# Fitting a nanobody to a greasy patch with charged edges

A surface that mixes hydrophobic and charged side chains poses a chemical problem. A binder has to cover the greasy parts without stranding nearby charges away from water or a partner. Our site, on a peptidoglycan binding-like domain-containing protein from Streptomyces, is such a surface, and the binder is a 126-residue nanobody.

The target sequence: MDPDGAGTLREGATGPEVTELQQRLLRIPDVYRDGATSGSYDPTLTAAVARFQLWYGIRGDETGVYGNDTRAALESRTAPVSG

The starting nanobody: QVQLVESGGGLVQAGGSLRLSCAASGNIFDVNVMGWYRQTPGSQRELVATIPKLDGRFAGNTNYVDSVKGRFTISGDNAKNTVYLQMSSLKPEDTAVYYCNLLSLDLGVLRVYEYWGQGTQVTVSS

A model of the two together, with the target as the first chain:
């Protein structure tokens, strides 16, 4: 069990990893409307992560927390930024 | 209180079609996913199909178990708050009790609530 392993992001986190999460979520339909790439994990981002988890059947992470299962699902649905 | 009312089951010959309906009432949150599961005696319930609901509208990001892909279609009617499962090319292996399911997310406290219908029998004769 590794609830907060390396790479887990949650409300209050900041940095380029949060910006990447935000960029990827903006590419998923209707999950992160009017979202920002601020680099700050705010309550709006928490809600977007929770919405993504519910709609895509991710059950392995805490609701609203960007853990390993949520990251794997999001990365598989969003190719690296290539234009 | 949330209630799920299923209908449309019955007996059908192999190769035939049925349409299941599930009307939801009392849905108090805006972020939901609805779907269908099925169960045969001695087995656990199996996911059949799901459809998300965003801001009171059913969305198109549907999901299916492999054994029904190309044969079953899940859809929704926003005005009736009703989800449908159109089943075509039915096989005896599809015989099961079909249950409607709703997951509802309360974003205020980050909690998921789960609701089930009573089930409707689908029997496919050879």
């Amino acid at each position: 069990m590794d609830p907060d392993g390396a790479g887990t992001l949650r409300e209050g986190a900041t940095g380029p990893e949060v910006t990447e999460l935000q960029q990827r979520l903006l590419r998923i339909p209707d999950v992160y409307r009017d979202g920002a790439t601020s680099g700050s994990y705010d309550p709006t981002l928490t809600a977007a992560v929770a919405r993504f988890q519910l709609w895509y059947g991710i059950r392995g992470d805490e609701t609203g927390v960007y853990g390993n299962d949520t990251r794997a699902a999001l990365e598989s649905r969003t190719a690296p930024v290539s234009g | 209180q949330v209630q799920l009312v299923e209908s449309g089951g019955g007996l059908v010959q192999a190769g035939g079609s049925l349409r299941l309906s599930c009307a939801a009432s009392g849905n108090i949150f805006d972020v939901n996913v609805m779907g269908w599961y099925r169960q045969t005696p001695g087995s656990q319930r199996e996911l059949v199909a799901t459809i998300p609901k965003l801001d009171g509208r059913f969305a198109g990001n549907t999901n299916y178990v492999d054994s029904v892909k190309g044969r079953f279609t899940i859809s929704g009617d926003n005005a009736k708050n009703t989800v449908y499962l159109q089943m075509s090319s039915l096989k005896p292996e599809d015989t099961a009790v079909y249950y409607c399911n709703l997951l509802s997310l309360d974003l205020g406290v980050l909690r998921v609530y789960e609701y089930w219908g009573q089930g409707t029998q689908v029997t496919v004769s050879s």

Numbering runs sequentially along each chain, with no antibody scheme. All structures and outcomes here are computed predictions, and none is a laboratory measurement.

The target presents helical Thr46, Ala47, Ala50, Arg51, Leu54, Trp55 and Tyr56, flanked by loop residues Pro29, Asp30, Arg33, Arg59 and Thr63. At the start, the nanobody's CDR1 and CDR2 loops gather around target Trp55, while CDR3 lays hydrophobic side chains along the helix. Each round modifies the parent, the best design so far. Both chains have a leucine at position 54, so watch whose is whose.

## 1. What does L54Y/R57W/L110F do?

It ranks worse than the starting design. In CDR2, Tyr54 stays on target Trp55 but trades Asp30 for Arg33, and Trp57 finds no steady partner. In CDR3, Phe110 keeps target Thr46 and swaps Thr63 for Ala47 and Ala50. The aromatic rings mostly relocate contacts, and no single substitution can be blamed.

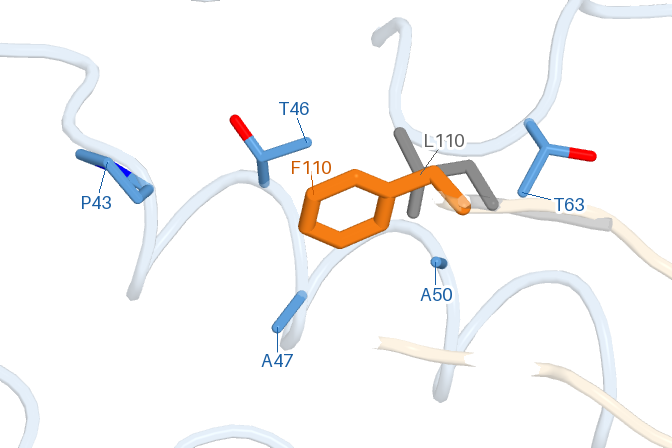
L110F near target Thr46, Ala47, Ala50 and Thr63, with the old side chain gray, the new one orange and target residues blue. Each close-up shows one of several predicted models, with close polar atoms joined by dashes; the text follows the consensus of the predictions, so the two can differ.

## 2. How does V31F/L54Y/D55E fare?

This also ranks worse. Phe31 in CDR1 spreads across target Arg51, Leu54 and Trp55, and Glu55 preserves the salt bridge to target Arg33. But Tyr54 leaves target Trp55, and the binder loses hydrogen bonds from the Asn32 backbone to Trp55 and from framework Asn61 to Tyr56. The added bulk may crowd out these polar contacts.

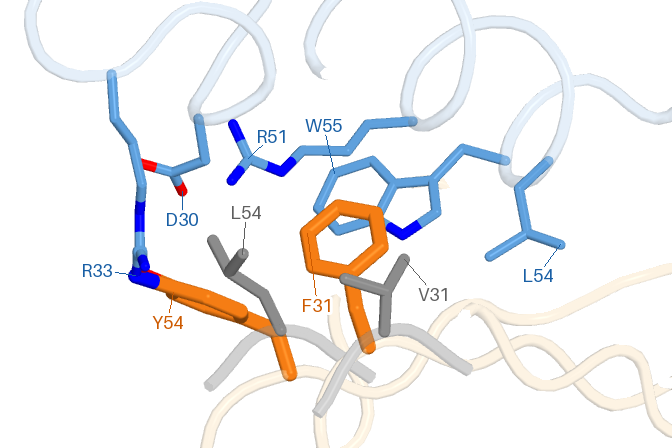
L54Y and V31F beside target Arg33, Arg51, Leu54 and Trp55.

## 3. What happens with V31S?

The design ranks better and becomes the parent. Where Val31 rested against target Trp55, Ser31 hydrogen-bonds to target Arg51. Binder Leu54 now touches that arginine too, and Asn61 bonds to the backbone of target Pro29. A small hydroxyl plausibly suits this spot, where the greasy patch meets a charge.

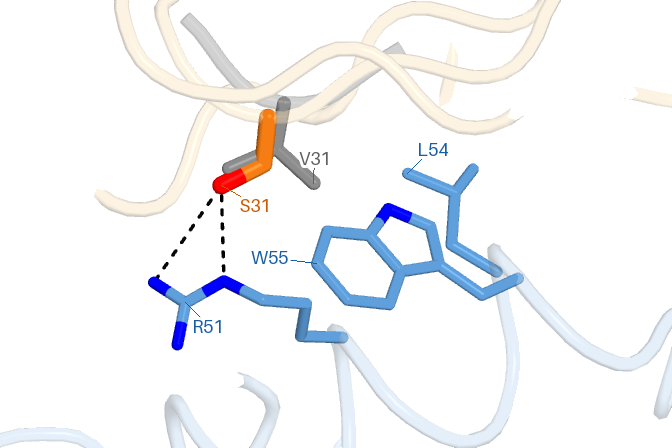
V31S with target Arg51, Leu54 and Trp55.

## 4. Where does P52V/L110I/E114G land?

It ranks worse than the parent. Val52 in CDR2 still meets target Trp55, Ile110 still meets Thr46 and Thr63, and CDR3 position 114 has no steady partner before or after. Binder Leu54 moves from target Arg51 to Asp30, Leu105 picks up Arg51, and Asn61 loses its bond to Pro29. These small shifts leave the cause unclear.

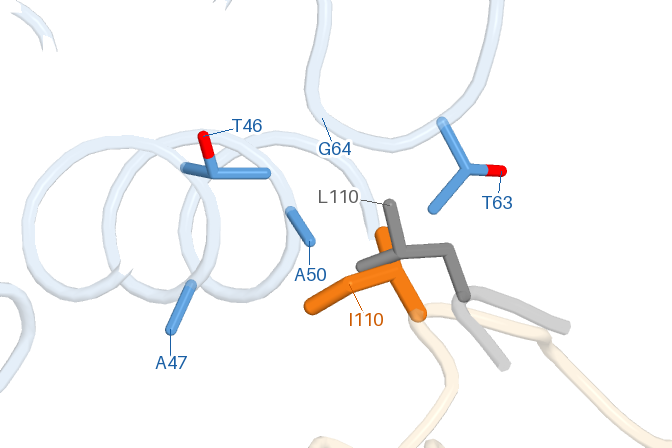
L110I near target Thr46, Ala50 and Thr63.

## 5. What difference does L54E make?

The ranking is about the same, so the parent stays. Glu54 keeps the leucine's contact with target Trp55 and forms a salt bridge with Arg51. Meanwhile, binder Ser31 loses its hydrogen bond to that arginine, and Asn32 its backbone bond to Trp55. Gain and losses seem to cancel, perhaps because Glu54 and Ser31 compete for the same partner.

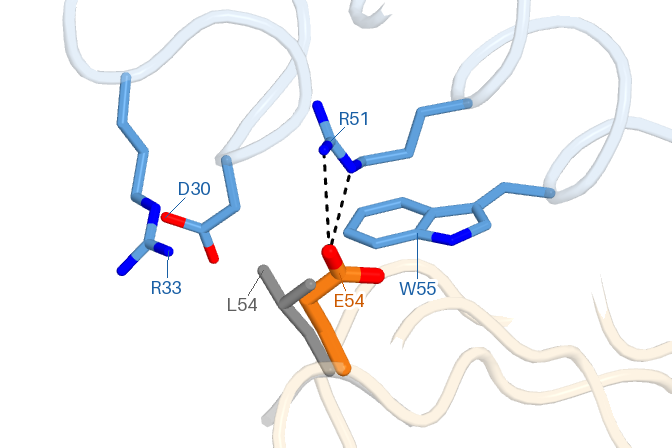
L54E among target Asp30, Arg33, Arg51 and Trp55.

## 6. What comes of S31R/L105V/L107F?

The variant ranks far worse. It has no reliable predicted pose, so we can only reason from the parent. Arg31 would put a positive charge where serine bonds to target Arg51. In CDR3, Val105 shortens a leucine lying on target Ala50 and Leu54, and Phe107 enlarges one on Ala47. Any of these could spoil the fit.

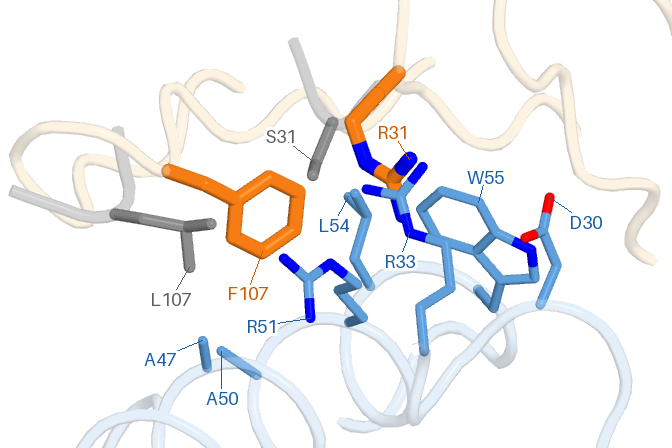
S31R and L107F with target Ala47, Ala50, Arg51 and Trp55.

## 7. How about N32R/V33P/L105M?

Again the result is far worse, and the prediction settles on no convincing arrangement. In the parent, Asn32 bonds through its backbone to target Trp55, while Val33 and Leu105 both touch target Leu54. Proline removes a backbone NH and restricts the chain, so it may distort CDR1, though its effect cannot be separated from the others.

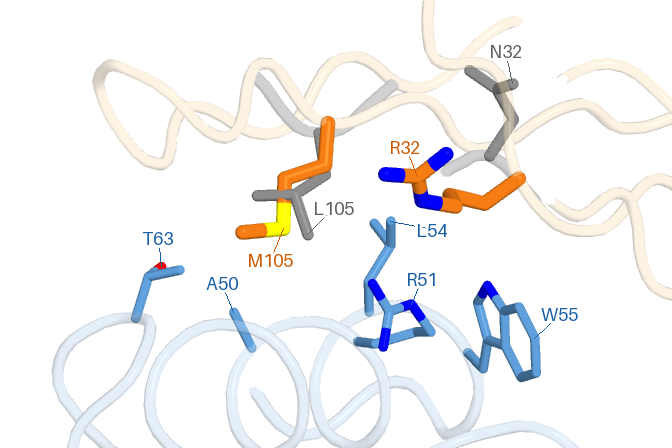
L105M and N32R around target Ala50, Leu54 and Trp55.

## 8. What is the effect of S31I/N32Y/L54R?

This combination ranks worse. Arg54 looks productive, keeping target Trp55, pairing with Asp30 and hydrogen-bonding to Tyr56 and the Pro29 backbone. However, Ile31 can only rest against target Arg51 and Trp55, and Tyr32 grazes the surface without the old backbone bond. Binder Asn61 also loses its bond to Pro29. The CDR1 losses may outweigh what the arginine adds.

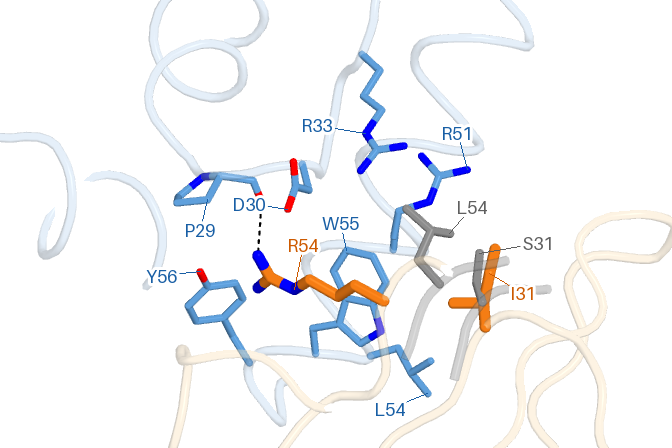
L54R and S31I with target Pro29, Asp30, Arg51, Trp55 and Tyr56.

## 9. How does V33L/D55G/L103R compare?

It ranks better, and all three substitutions are carried forward. Leu33 reaches both target Leu54 and Trp55, where valine touched only the former, plausibly covering the patch more fully. Arg103 in CDR3 keeps contact with target Leu54 and extends to Arg59, despite their like charges.

The design improves even though Gly55 gives up the salt bridge to target Arg33, Asn61 releases Pro29 and Leu105 leaves target Leu54. Credit belongs to the set as a whole.

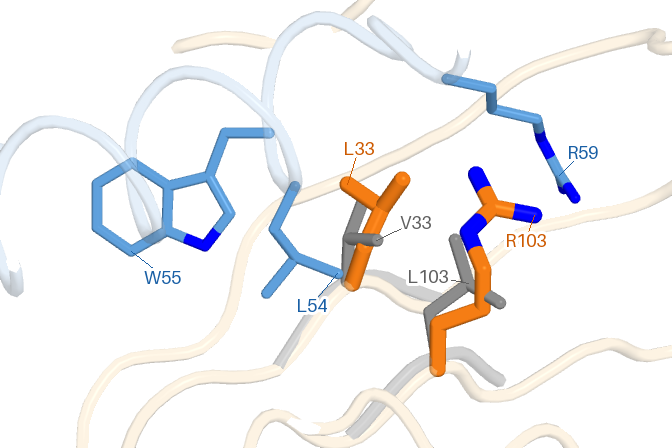
L103R and V33L against target Leu54, Trp55 and Arg59.

## 10. What follows from N32D/L33G/R103H?

The ranking is far worse. Asp32 retains the backbone bond to target Trp55, but Gly33 has no side chain to cover the patch, and His103 touches target Leu54 without reaching Arg59. The nanobody shifts, bringing its Tyr37 to target Arg59 and its Thr50 to the Trp55 backbone, while Ser31 loses its bond to Arg51. Lost hydrophobic cover is a plausible contributor.

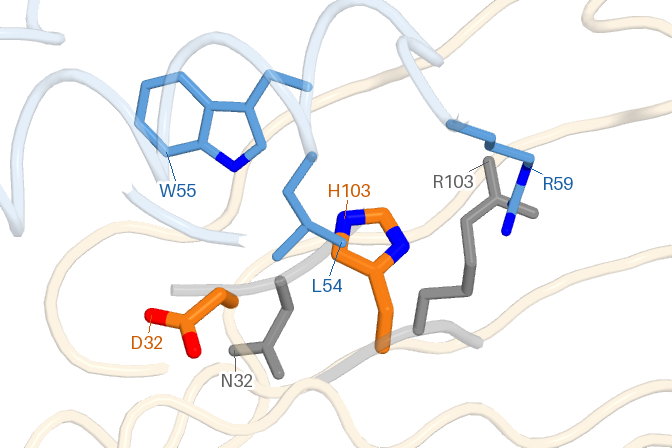
R103H and N32D near target Leu54, Trp55 and Arg59.

## 11. What does N32Y do?

Even alone, this substitution ranks far worse. Tyr32 only brushes target Leu54 and Trp55, the backbone hydrogen bond disappears, and neighboring Leu33 comes off Trp55. New contacts from CDR2 to target Asp30 and from Asn61 to Tyr56 do not compensate. A side chain can evidently matter to a backbone bond, probably by influencing how the loop sits.

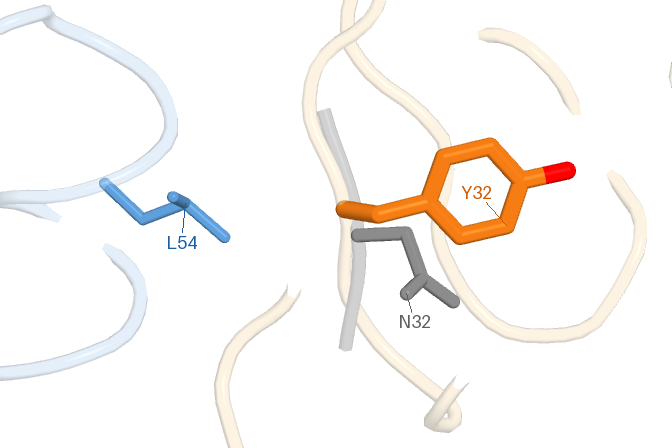
N32Y beside target Leu54.

## 12. Where does P52E/R103Y/L110I rank?

It comes out far worse than the parent. Glu52 remains on target Trp55, and Ile110 on Thr46 and Thr63. Tyr103 keeps target Leu54 but drops Arg59, and binder Leu54 loses target Arg33. Such modest changes hardly explain the fall, although placing a carboxylate against the tryptophan could be costly.

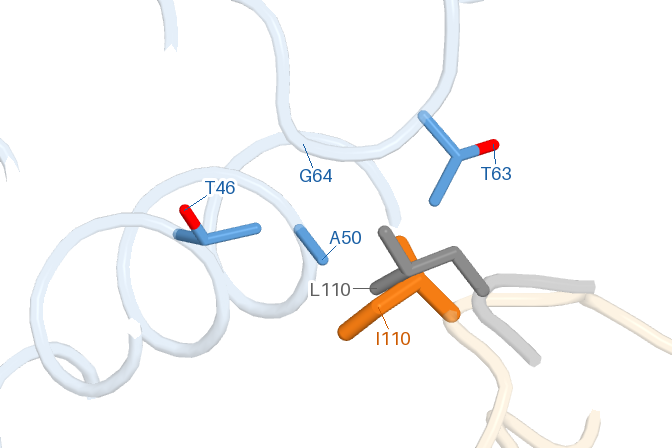
L110I with target Thr46, Ala50 and Thr63.

## 13. What happens with S31V/K53V/L54E?

This set ranks better and is the new parent. Val31 leaves target Arg51 and returns to Trp55. Glu54 forms salt bridges with both target Arg33 and Arg51 while still touching Trp55. Val53, like the lysine before it, only skims that tryptophan, and CDR2's Ala59 now settles against it.

Why does L54E accompany a gain here but not in round 5? Binder Ser31 and Asp55 are now gone, which may leave both arginines free for the glutamate. That remains an inference, since the substitutions arrive together.

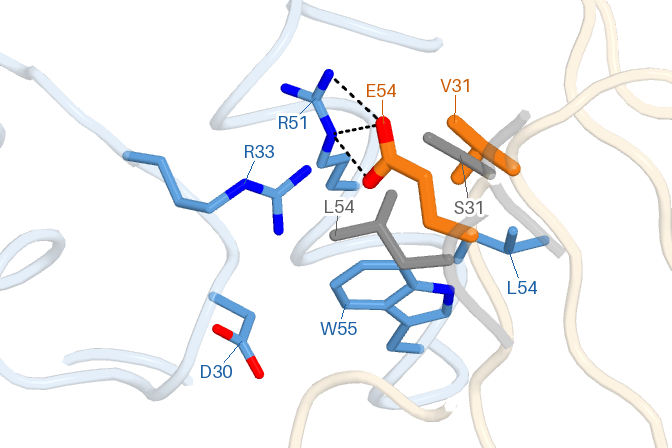
L54E and S31V with target Arg33, Arg51 and Trp55.

## 14. How does A59V/L105S/L107F turn out?

It ranks far worse, with no trustworthy pose to inspect. In the parent, Ala59 sits against target Asp30 and Trp55, where valine may be too large. Ser105 would remove hydrophobic cover from target Ala50, and Phe107 would add bulk over Ala47. As in round 6, both CDR3 leucines change at once, so their roles stay entangled.

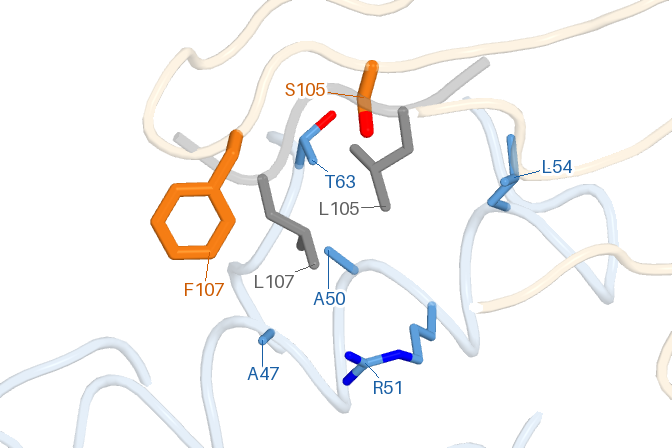
L107F and L105S laid onto the parent's pose, near target Ala47, Ala50 and Leu54.

## 15. What about P52D/R103Q/L110I?

The outcome is far worse. Asp52 and Ile110 keep their predecessors' partners, while Gln103 holds target Leu54 but not Arg59. The pose moves: binder Asn61 arrives at target Trp55, but Val31 and Asn32 lose their hold on it, and Glu54 loses its salt bridge to Arg51. As in round 12, an acid at 52 coincides with losing Arg103, and either could matter.

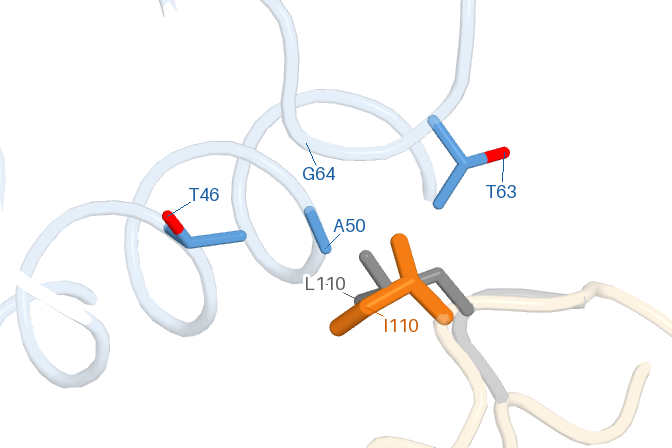
L110I alongside target Thr46, Ala50 and Thr63.

## 16. What results from N32S/L33Y/L107I?

The design ranks far worse. Ser32 keeps the backbone bond, and Ile107 stays on target Ala47. Tyr33 retains target Leu54 and hydrogen-bonds to Arg59, but leaves Trp55. Binder Ala59 also comes off Trp55, and framework Gly60 loses its backbone bond to target Asp30. Uncovering the tryptophan may cost more than the new bond returns.

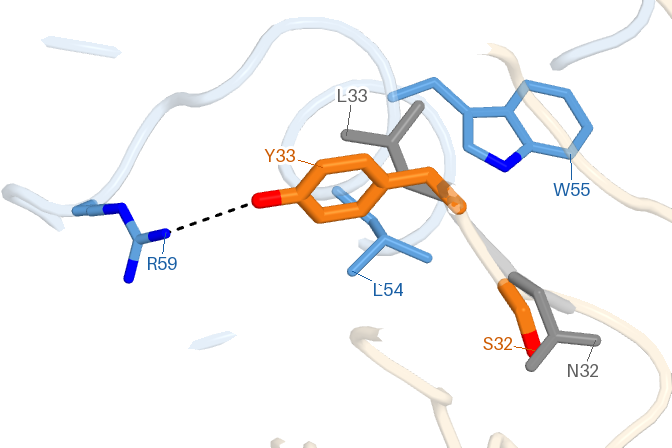
L33Y and N32S with target Leu54, Trp55 and Arg59.

## 17. What does P52L change?

This lone substitution ranks far worse. Leu52 touches target Trp55 just as proline does, yet binder Ala59 loses Trp55 and Gly60 loses its bond to target Asp30. The damage appears further along the chain, suggesting that proline's compact, rigid ring helps shape CDR2. That would also fit the poorer designs with valine, glutamate and aspartate here.

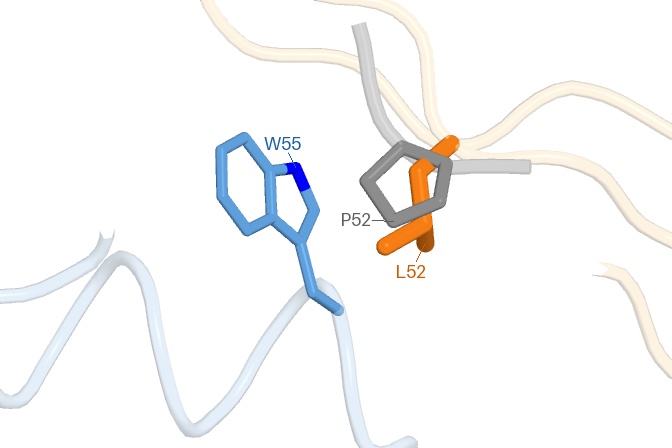
P52L against target Trp55.

## 18. How does V31K/L33A/E114D perform?

It ranks far worse. Lys31 finds no steady partner, and Ala33 reaches target Leu54 but not Trp55. Asp114 preserves the salt bridge that the parent's Glu114 makes with target Arg59. Despite some new contacts elsewhere, binder Glu54 loses target Arg51, Ala59 loses Trp55 and Gly60 loses Asp30. Thinner cover on the tryptophan and a lysine near Arg51 are both plausible causes.

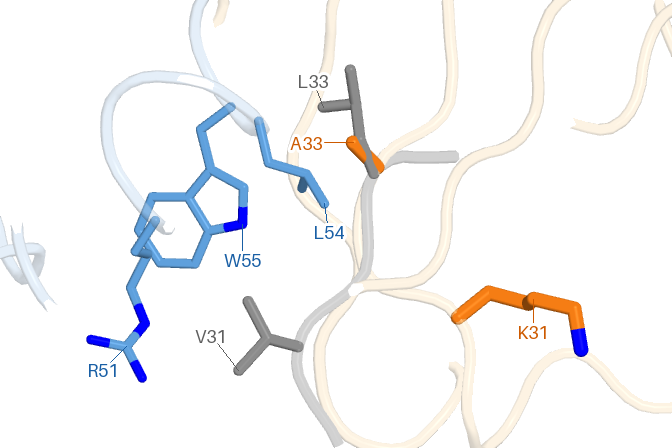
L33A and V31K near target Arg51, Leu54 and Trp55.

## 19. What does R103E/L105N/E114G bring?

The variant ranks far worse and yields no dependable pose. Glu103 might seem a natural partner for target Arg59, but Gly114 removes the existing salt bridge to that residue, and Asn105 puts a polar amide where leucine covers target Ala50. The charge reversal therefore cannot be judged on its own.

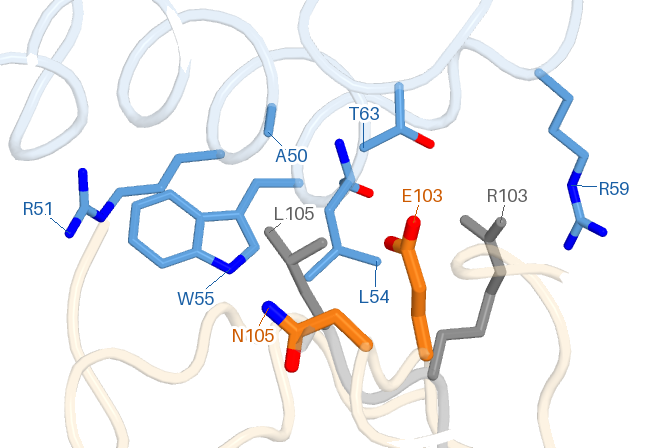
R103E and L105N laid onto the parent's pose, near target Ala50, Leu54 and Arg59.

## What this target wants

The best design comes from round 13. It carries V33L/K53V/L54E/D55G/L103R, has a confidently predicted interface and ranks far better than the start.

Its sequence: QVQLVESGGGLVQAGGSLRLSCAASGNIFDVNLMGWYRQTPGSQRELVATIPVEGGRFAGNTNYVDSVKGRFTISGDNAKNTVYLQMSSLKPEDTAVYYCNLRSLDLGVLRVYEYWGQGTQVTVSS

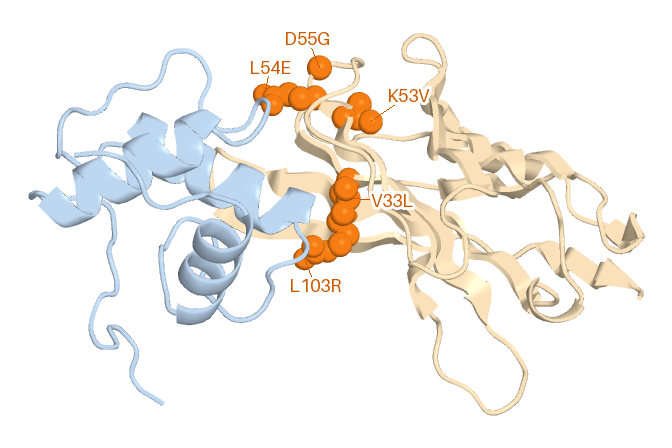
The final complex, with the target pale blue, the binder pale orange and side chains that differ from the start as orange spheres.

The predictions favor compact hydrophobic cover over target Leu54 and Trp55. Binder Val31, Leu33, Pro52 and Ala59 surround the tryptophan, while Leu33, Arg103 and Val112 meet the leucine. Backbone hydrogen bonds from binder Asn32 to Trp55 and from Gly60 to Asp30 accompany this packing. Along the helix, the favored designs keep leucines at 105, 107 and 110, over target Ala50, Ala47, and Thr46 with Thr63, although none is varied alone.

At the edges, the predictions favor acids facing arginines: binder Glu54 between target Arg33 and Arg51, and Glu114 at Arg59. Position 31 suits a small side chain, serine or valine depending on its neighbors. Binder Arg103 stays despite its like-charged neighbor, since every design replacing it ranks far worse, always with other substitutions present.

The clearest things to avoid are tyrosine at 32 and leucine at 52, each damaging alone. On evidence from combinations only, the predictions also disfavor shrinking Leu33, replacing Leu105, and putting a positive charge at 31.